Mutating a nanobody against a Streptomyces NTF2 family protein

The target was a nuclear transport factor 2 family protein from Streptomyces: MKPTHEDTVEIARVLALWGHIMDDRELGRLGEVLTEDAEWDGSVFGFEPVVGLESIASVLGADGHASAHHTTNIVVSEGPGDEARVRSKALGVVDGGTVVSVAYADDLRRTADGWRISKRVIQVK

The starting nanobody, numbered sequentially along its chain, was: QVQLVESGGGLVQAGGSLRLSCTASGYPGLILLMAWYRQAPGKERELVAAIGLFGPTKYADSVKGRFTISRDNTKNTVSLQMDSLKPEDTAVYYCNARILLRGETEPEDFWGQGTQVTVSS

Co-folded model of the target and the binder:
């Protein structure tokens, strides 16, 4: 589907909310940014892809998480069916003020309750 | 050249604790993941715990609730706190780092020399 201007604004909000949910450890809110069947693919880090809200929350909810997440460079484009494709960057601020950058390749699905990430692939550039 | 320096292994009684540490140096690149693996005699090397760049972690089922992995990105150090140790935890423990070197398109795995952990009953 081809996103409207209004869709693009809402998609950007969803991606920003991801960062707040991660930083504030509000993992019970992941359903506000992910579909129930969402896939999180951190295979660039050596993880197997993870499917479903509960499984994603488990991987992201483990102790030792300490970075700030900022979503930037958001580009929304047409995707198949009821989805849009989104590319963005994630900037993490870690101990000592060091900045780390990765890229996201996302699919977002338009649901009755708004836009949700249906697939997130982490890339290193 | 990339170096992974491990410390903290040793002999401990069952129910005791140890803390392993590993520091990465000499890499022109980005550490995507740091991990601990272990290998007991006659067995294959197995993942114990891993921690990714932005903090996602993974644990082997046999160590969940007893072991905690943590990472200090400013020092490129990964630690493994091992509590409630059992004789079955006896193994050589290896530090692993998955690093994307500058100018490369694919990450590489690097390994430490290993440190012995022995848990006596």
């Amino acid at each position: 589907m081809k996103p409207t201007h209004e869709d693009t604004v809402e998609i950007a909000r969803v991606l920003a909310l991801w960062g707040h949910i991660m930083d504030d450890r509000e993992l019970g809110r992941l359903g506000e940014v992910l579909t129930e069947d969402a896939e999180w693919d951190g295979s660039v880090f050596g993880f197997e892809p993870v499917v479903g809200l509960e499984s994603i929350a488990s991987v992201l909810g483990a102790d030792g998480h300490a970075s700030a997440h900022h979503t930037t460079n958001i580009v929304v484009s047409e995707g198949p069916g009821d989805e849009a494709r989104v590319r963005s960057k994630a900037l993490g601020v870690v101990d000592g003020g060091t900045v780390v950058s990765v890229a996201y390749a996302d699919d977002l699905r338009r649901t009755a309750d708004g836009w949700r990430i249906s697939k997130r692939v982490i890339q290193v550039k | 050249q990339v170096q992974l320096v491990e410390s903290g292994g040793g002999l401990v009684q069952a129910g005791g604790s140890l803390r392993l540490s590993c520091t990465a140096s000499g890499y022109p690149g980005l550490i995507l993941l740091m991990a601990w693996y272990r290998q007991a005699p006659g067995k294959e090397r197995e993942l114990v715990a891993a921690i990714g760049l932005f903090g996602p972690t993974k644990y082997a089922d046999s160590v969940k609730g007893r072991f905690t992995i943590s990472r200090d990105n400013t020092k490129n150090t990964v630690s493994l706190q091992m509590d409630s140790l059992k004789p079955e935890d006896t193994a050589v423990y290896y530090c692993n780092a998955r690093i994307l070197l500058r100018g490369e398109t694919e990450p590489e795995d690097f390994w430490g020399q290993g440190t012995q952990v022995t848990v006596s009953s």

All structures and binding changes described here came from computed predictions, not from measurements.

The first mutant combined p.Leu30Gly, p.Gly52Asn and p.Leu100Val, and against the current lead, the starting design, its predicted binding was weaker. Binder Leu30 in CDR1 had rested on target Val100, Gly52 in CDR2 had grazed target Phe47, and Leu100 in CDR3 had leaned on target Val124. The mutant had no reliable pose. Trimming both leucines may have cost hydrophobic contact, but the three effects could not be separated.

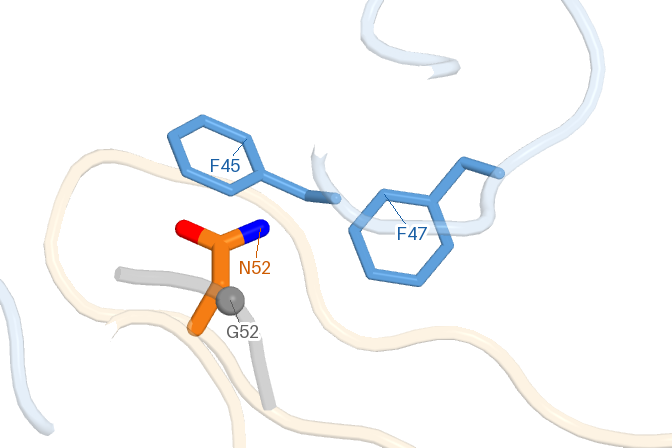
The p.Gly52Asn site near target Phe45 and Phe47, with the old side chain gray, the new one orange and target residues blue. In every panel, a dashed line is a polar contact in that particular model; some don't hold up in repeat predictions, and the text doesn't count them.

With p.Leu33Pro, p.Phe54Leu and p.Arg98Ser, the binder was expected to hold the target less avidly than the current lead. Its Leu33 (CDR1) had touched target Phe45 and Phe47, its Phe54 (CDR2) had covered target Gly92, Val100 and Val102, and its Arg98 (CDR3) had hydrogen-bonded to the backbone of target Val44. No dependable pose emerged, and any of these disturbances could have been responsible.

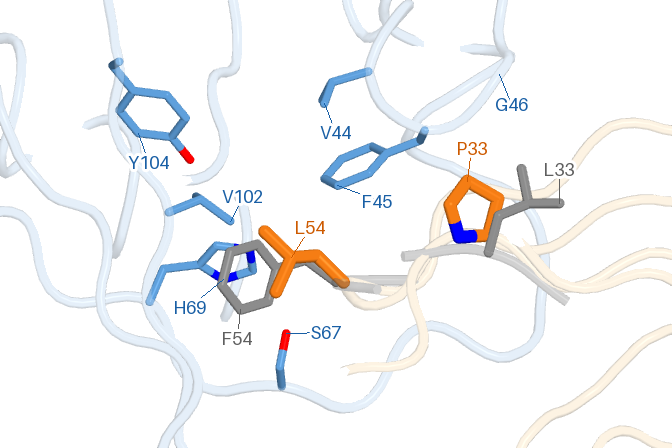
p.Phe54Leu and p.Leu33Pro laid onto the earlier pose, near target Phe45, His69 and Val102.

The single CDR2 mutation p.Pro56Gly read as a loss for predicted binding. The proline had nestled against target Trp40, Phe47 and Val59, and without it the binder could not be placed with confidence. Glycine removes a nonpolar ring and frees the backbone, and both changes plausibly mattered.

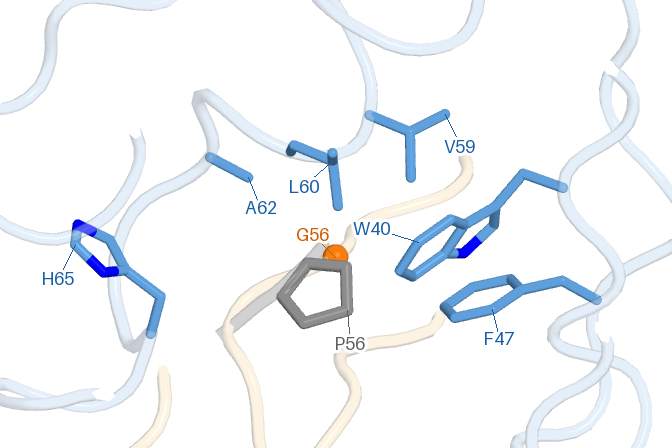
p.Pro56Gly near target Trp40, Phe47 and Val59.

After p.Leu30Tyr, p.Pro56Leu and p.Arg98His, modelled binding deteriorated. These mutations altered the binder residues touching target Val100, the Trp40 and Phe47 patch, and the Val44 backbone, respectively. With no trustworthy pose, the contacts could not show which was to blame.

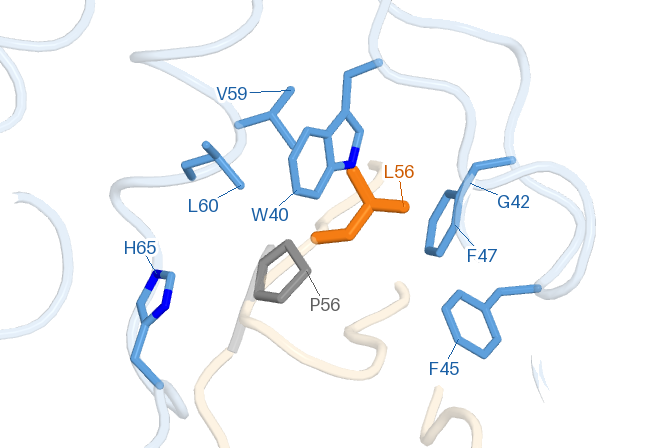
p.Pro56Leu near target Trp40, Phe47 and Leu60.

CDR2 was next altered by p.Phe54Met and p.Tyr59Phe, and the predicted grip on the target tightened. Binder Met54 kept the phenylalanine's contacts with target Gly92, Val100 and Val102 and also reached Ala66 and His69, although the backbone hydrogen bond to target His65 went. Binder residue 59 made no steady contact in either form. Elsewhere, binder Pro56 gained target Phe45 and Asn73 gained a backbone hydrogen bond with target Asp95, while Leu30 left target Val100. Flexible methionine may have fitted these strands better than a rigid ring, though it was not tested alone. Both mutations were carried forward.

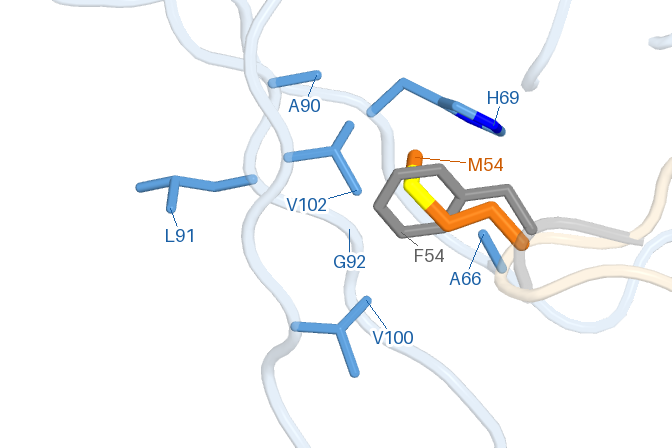
p.Phe54Met among target Ala66, His69, Gly92, Val100 and Val102.

Set against the new lead, p.Pro56Leu alone gave weaker predicted binding. The leucine kept target Trp40 and Phe47 but traded Phe45 for Val59 and Leu60. Binder Met54 also lost target Val100, and Asn73 lost its bond to target Asp95. In this pose, the compact proline seemed to position the rest of the loop better.

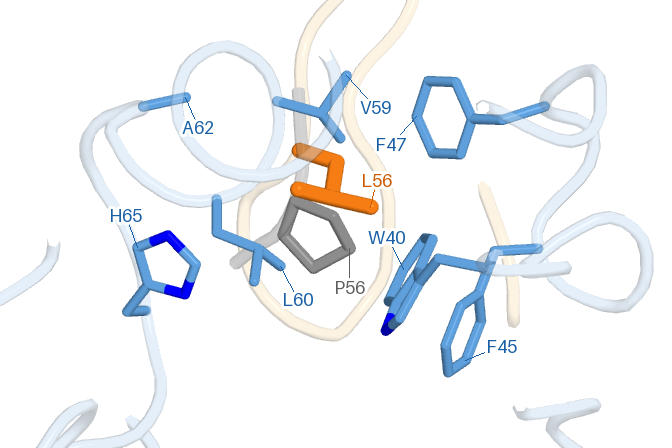
p.Pro56Leu near target Trp40, Phe45, Phe47, Val59 and Leu60.

A mutant carrying p.Gly52Tyr, p.Pro56Ile and p.Thr57Pro was expected to bind far less avidly than the current lead. Binder Gly52 had only brushed target Phe47, Pro56 had lain against the target's aromatic patch, and Thr57 had formed a main-chain hydrogen bond with target Val59. Proline has no backbone NH and might have disrupted that pairing, but no credible pose was available to check this.

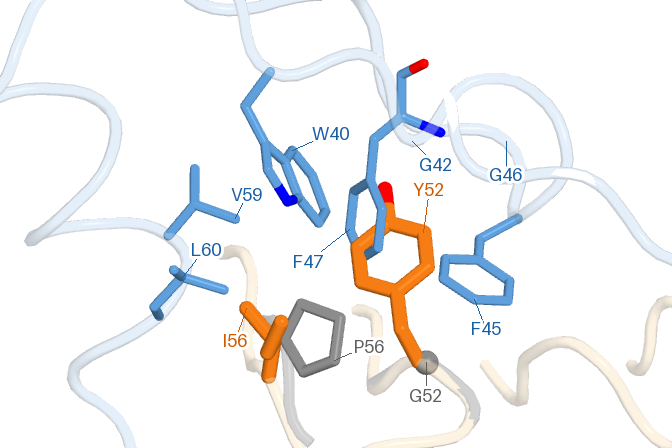
p.Pro56Ile and p.Gly52Tyr laid onto the earlier pose, near target Trp40, Phe45 and Phe47.

In CDR3, p.Asp109Tyr counted as a gain for predicted binding. The aspartate had made no steady contact, and the tyrosine merely grazed target Gly46. However, binder Arg98 now lay against Gly46 and hydrogen-bonded to the backbone of target Ser43. The benefit was probably indirect, with the loss of a negative charge or the new ring helping to orient that arginine. This mutant became the current lead.

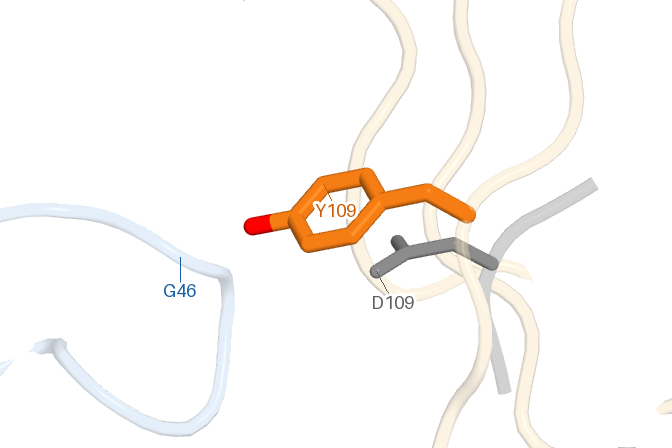
p.Asp109Tyr beside target Gly46.

Computed binding deteriorated sharply after p.Leu33Ile, p.Gly55Lys and p.Pro56Ala. Binder Leu33 had touched target Phe47, Gly55 had skimmed target Asp63 through Ala66, and Pro56 had met target Trp40, Phe45 and Phe47. The mutant found no convincing pose. Lysine may have crowded a close backbone approach, or alanine may have offered the aromatic rings too little.

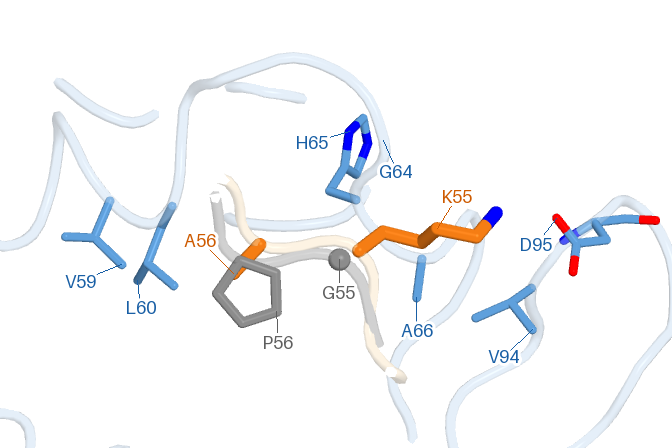
p.Pro56Ala and p.Gly55Lys laid onto the earlier pose, near target Val59, Gly64, His65 and Ala66.

The pair p.Pro56Leu and p.Thr57Ile greatly loosened the predicted grip. Binder Leu56 gave up target Trp40 for Val59 and Leu60. Ile57 rested on target Gly64, without the threonine's main-chain bond to Val59 or its contact with Ala62. Binder Ile51 also lost target Gly64, and Met54 lost a main-chain bond to target Ala66. The loop appeared to have surrendered backbone pairing without replacing it.

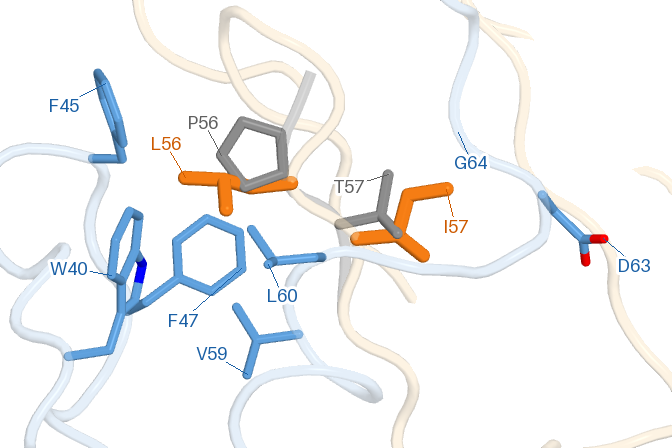
p.Pro56Leu and p.Thr57Ile near target Phe47, Val59, Leu60 and Gly64.

Compared with the current lead, p.Gly52Tyr together with p.Pro56Leu and p.Thr57Ile gave stronger predicted binding. The pose shifted. Binder Tyr52 lay against target Phe45 and Phe47, where glycine had scarcely made contact, and Leu56 moved from the aromatic patch to target Ala62. Residue 57 exchanged its main-chain bond to target Val59 for pairing with the strand at Asp63 and Gly64. Binder Met54 gained target Ala90 and a backbone hydrogen bond with Ser67 in place of Ala66, while Leu32 gained target Val44 and Leu33 left Phe47.

Only the tyrosine distinguished this mutant from the previous one, so it made the difference in this setting. It probably took over the aromatic patch and let the loop pair in a new register. Context mattered, since Tyr52 had fared badly alongside Ile56 and Pro57. All three mutations were carried forward.

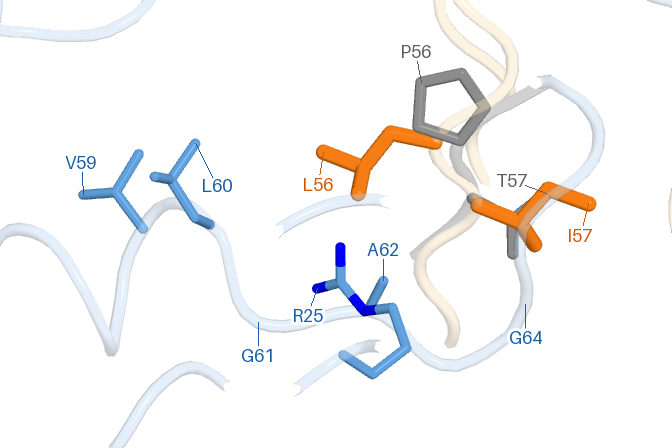
p.Pro56Leu and p.Thr57Ile, with the old binder laid onto the new pose, near target Val59, Ala62 and Gly64.

With p.Leu53Trp and p.Lys58Asn in CDR2 and p.Arg102Glu in CDR3, the binder was predicted to bind much less avidly than the current lead. Trp53 kept the leucine's contacts with target Phe45 and Val100 and added Ser101, Val102 and Val124, but neighbouring Met54 lost target Ser67, Ala90 and Gly92. Binder Lys58 had lain along target Phe47 and hydrogen-bonded to the backbone of Val59 and Gly61, whereas asparagine made no lasting contact. Binder residue 102 had none before or after.

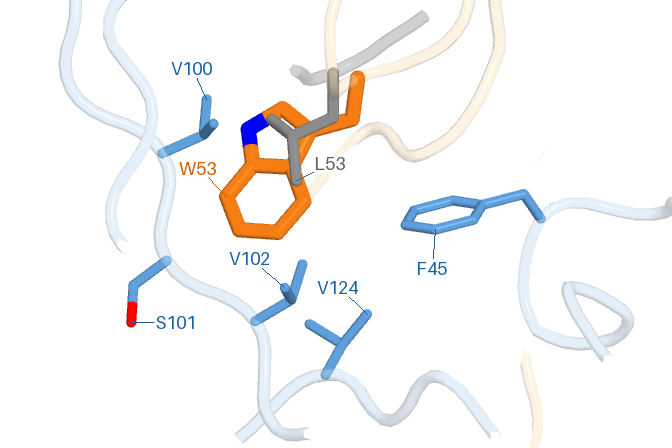
p.Leu53Trp against target Phe45, Val100, Ser101, Val102 and Val124.

The combination of just p.Leu53Trp and p.Lys58Asn amounted to a large loss for predicted binding, so the charge reversal had not been needed for the decline. Again binder Asn58 was disengaged, and Met54 left target Ser67, Ala90 and Gly92 while picking up Phe45. The bulky tryptophan may have displaced the methionine, though its effect was not separated from that of losing the lysine.

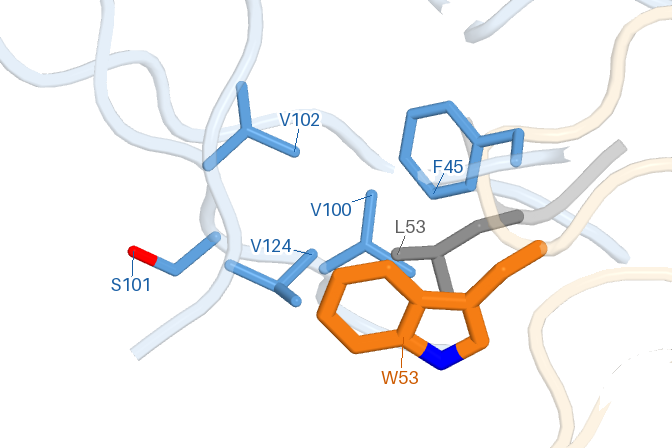
p.Leu53Trp near target Phe45, Val100 and Val124.

Following p.Lys58Asn, p.Leu101Phe and p.Thr105Asp, modelled binding deteriorated greatly. Neither CDR3 position, 101 or 105, touched the target steadily before or after. Binder Asn58 only brushed target Phe47, Ala62 and Asp63, and Met54 swapped its bond with target Ser67 for one with Ala66. All three mutants with Asn58 fared much worse, suggesting that the long lysine was needed to lie along the ring and reach the backbone beyond, although this mutation never appeared alone.

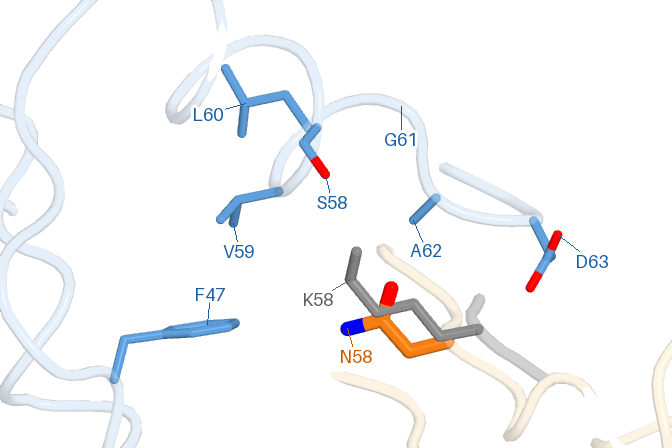
p.Lys58Asn near target Phe47, Val59, Gly61, Ala62 and Asp63.

CDR1 was altered by p.Leu33Arg, and the predicted grip loosened severely. The leucine had only lightly touched target Phe45, yet the mutant had no reliable pose. So slight a contact did not explain the result. A long, charged side chain may have been hard to accommodate beside the aromatic patch.

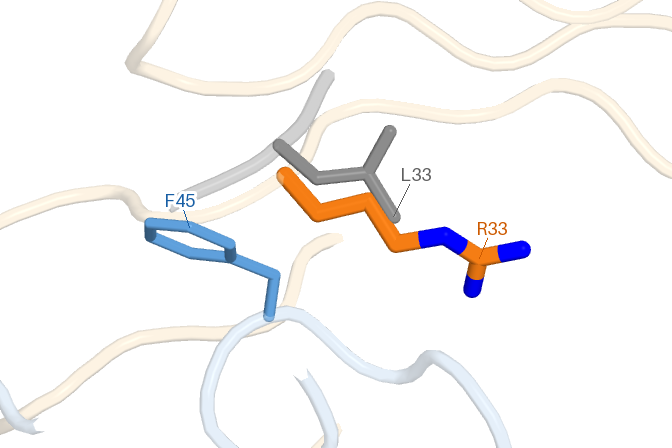
p.Leu33Arg near target Phe45.

The best design carried p.Gly52Tyr, p.Phe54Met, p.Pro56Leu, p.Thr57Ile, p.Tyr59Phe and p.Asp109Tyr. It had a confidently modelled interface and far better predicted binding than the start. Its sequence was: QVQLVESGGGLVQAGGSLRLSCTASGYPGLILLMAWYRQAPGKERELVAAIYLMGLIKFADSVKGRFTISRDNTKNTVSLQMDSLKPEDTAVYYCNARILLRGETEPEYFWGQGTQVTVSS

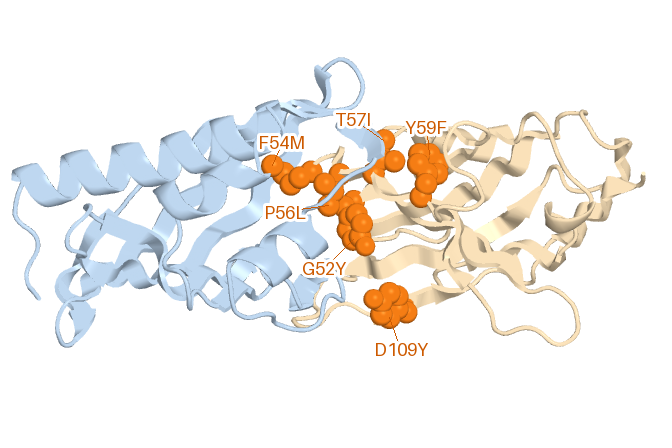
The final complex, with the target pale blue, the binder pale orange and side chains that differ from the start as orange spheres.

Overall, the predictions favored an interface carried mainly by CDR2, with nonpolar cover for target Val44, Phe45 and Phe47. Binder Leu32, Leu53 and an aromatic Tyr52 supplied that cover, while flexible Met54 fitted against target Ala90, Gly92, Val100 and Val102. Leu56 and Ile57, the latter pairing its backbone with target Asp63 and Gly64, were favored only in the company of Tyr52. Long basic side chains at binder positions 58 and 98 reached the target backbone, with Tyr109 apparently assisting Arg98. At the edges, framework Lys64 and Arg71 formed salt bridges with target Asp63 and Asp95, respectively, though neither was tested by mutation.

The predictions disfavored arginine at binder position 33 and replacing Pro56 without another way to cover the aromatic patch. Less certainly, because those mutations came in groups, they also argued against shortening Lys58 or Arg98, enlarging Leu53 to tryptophan, and placing proline at position 57.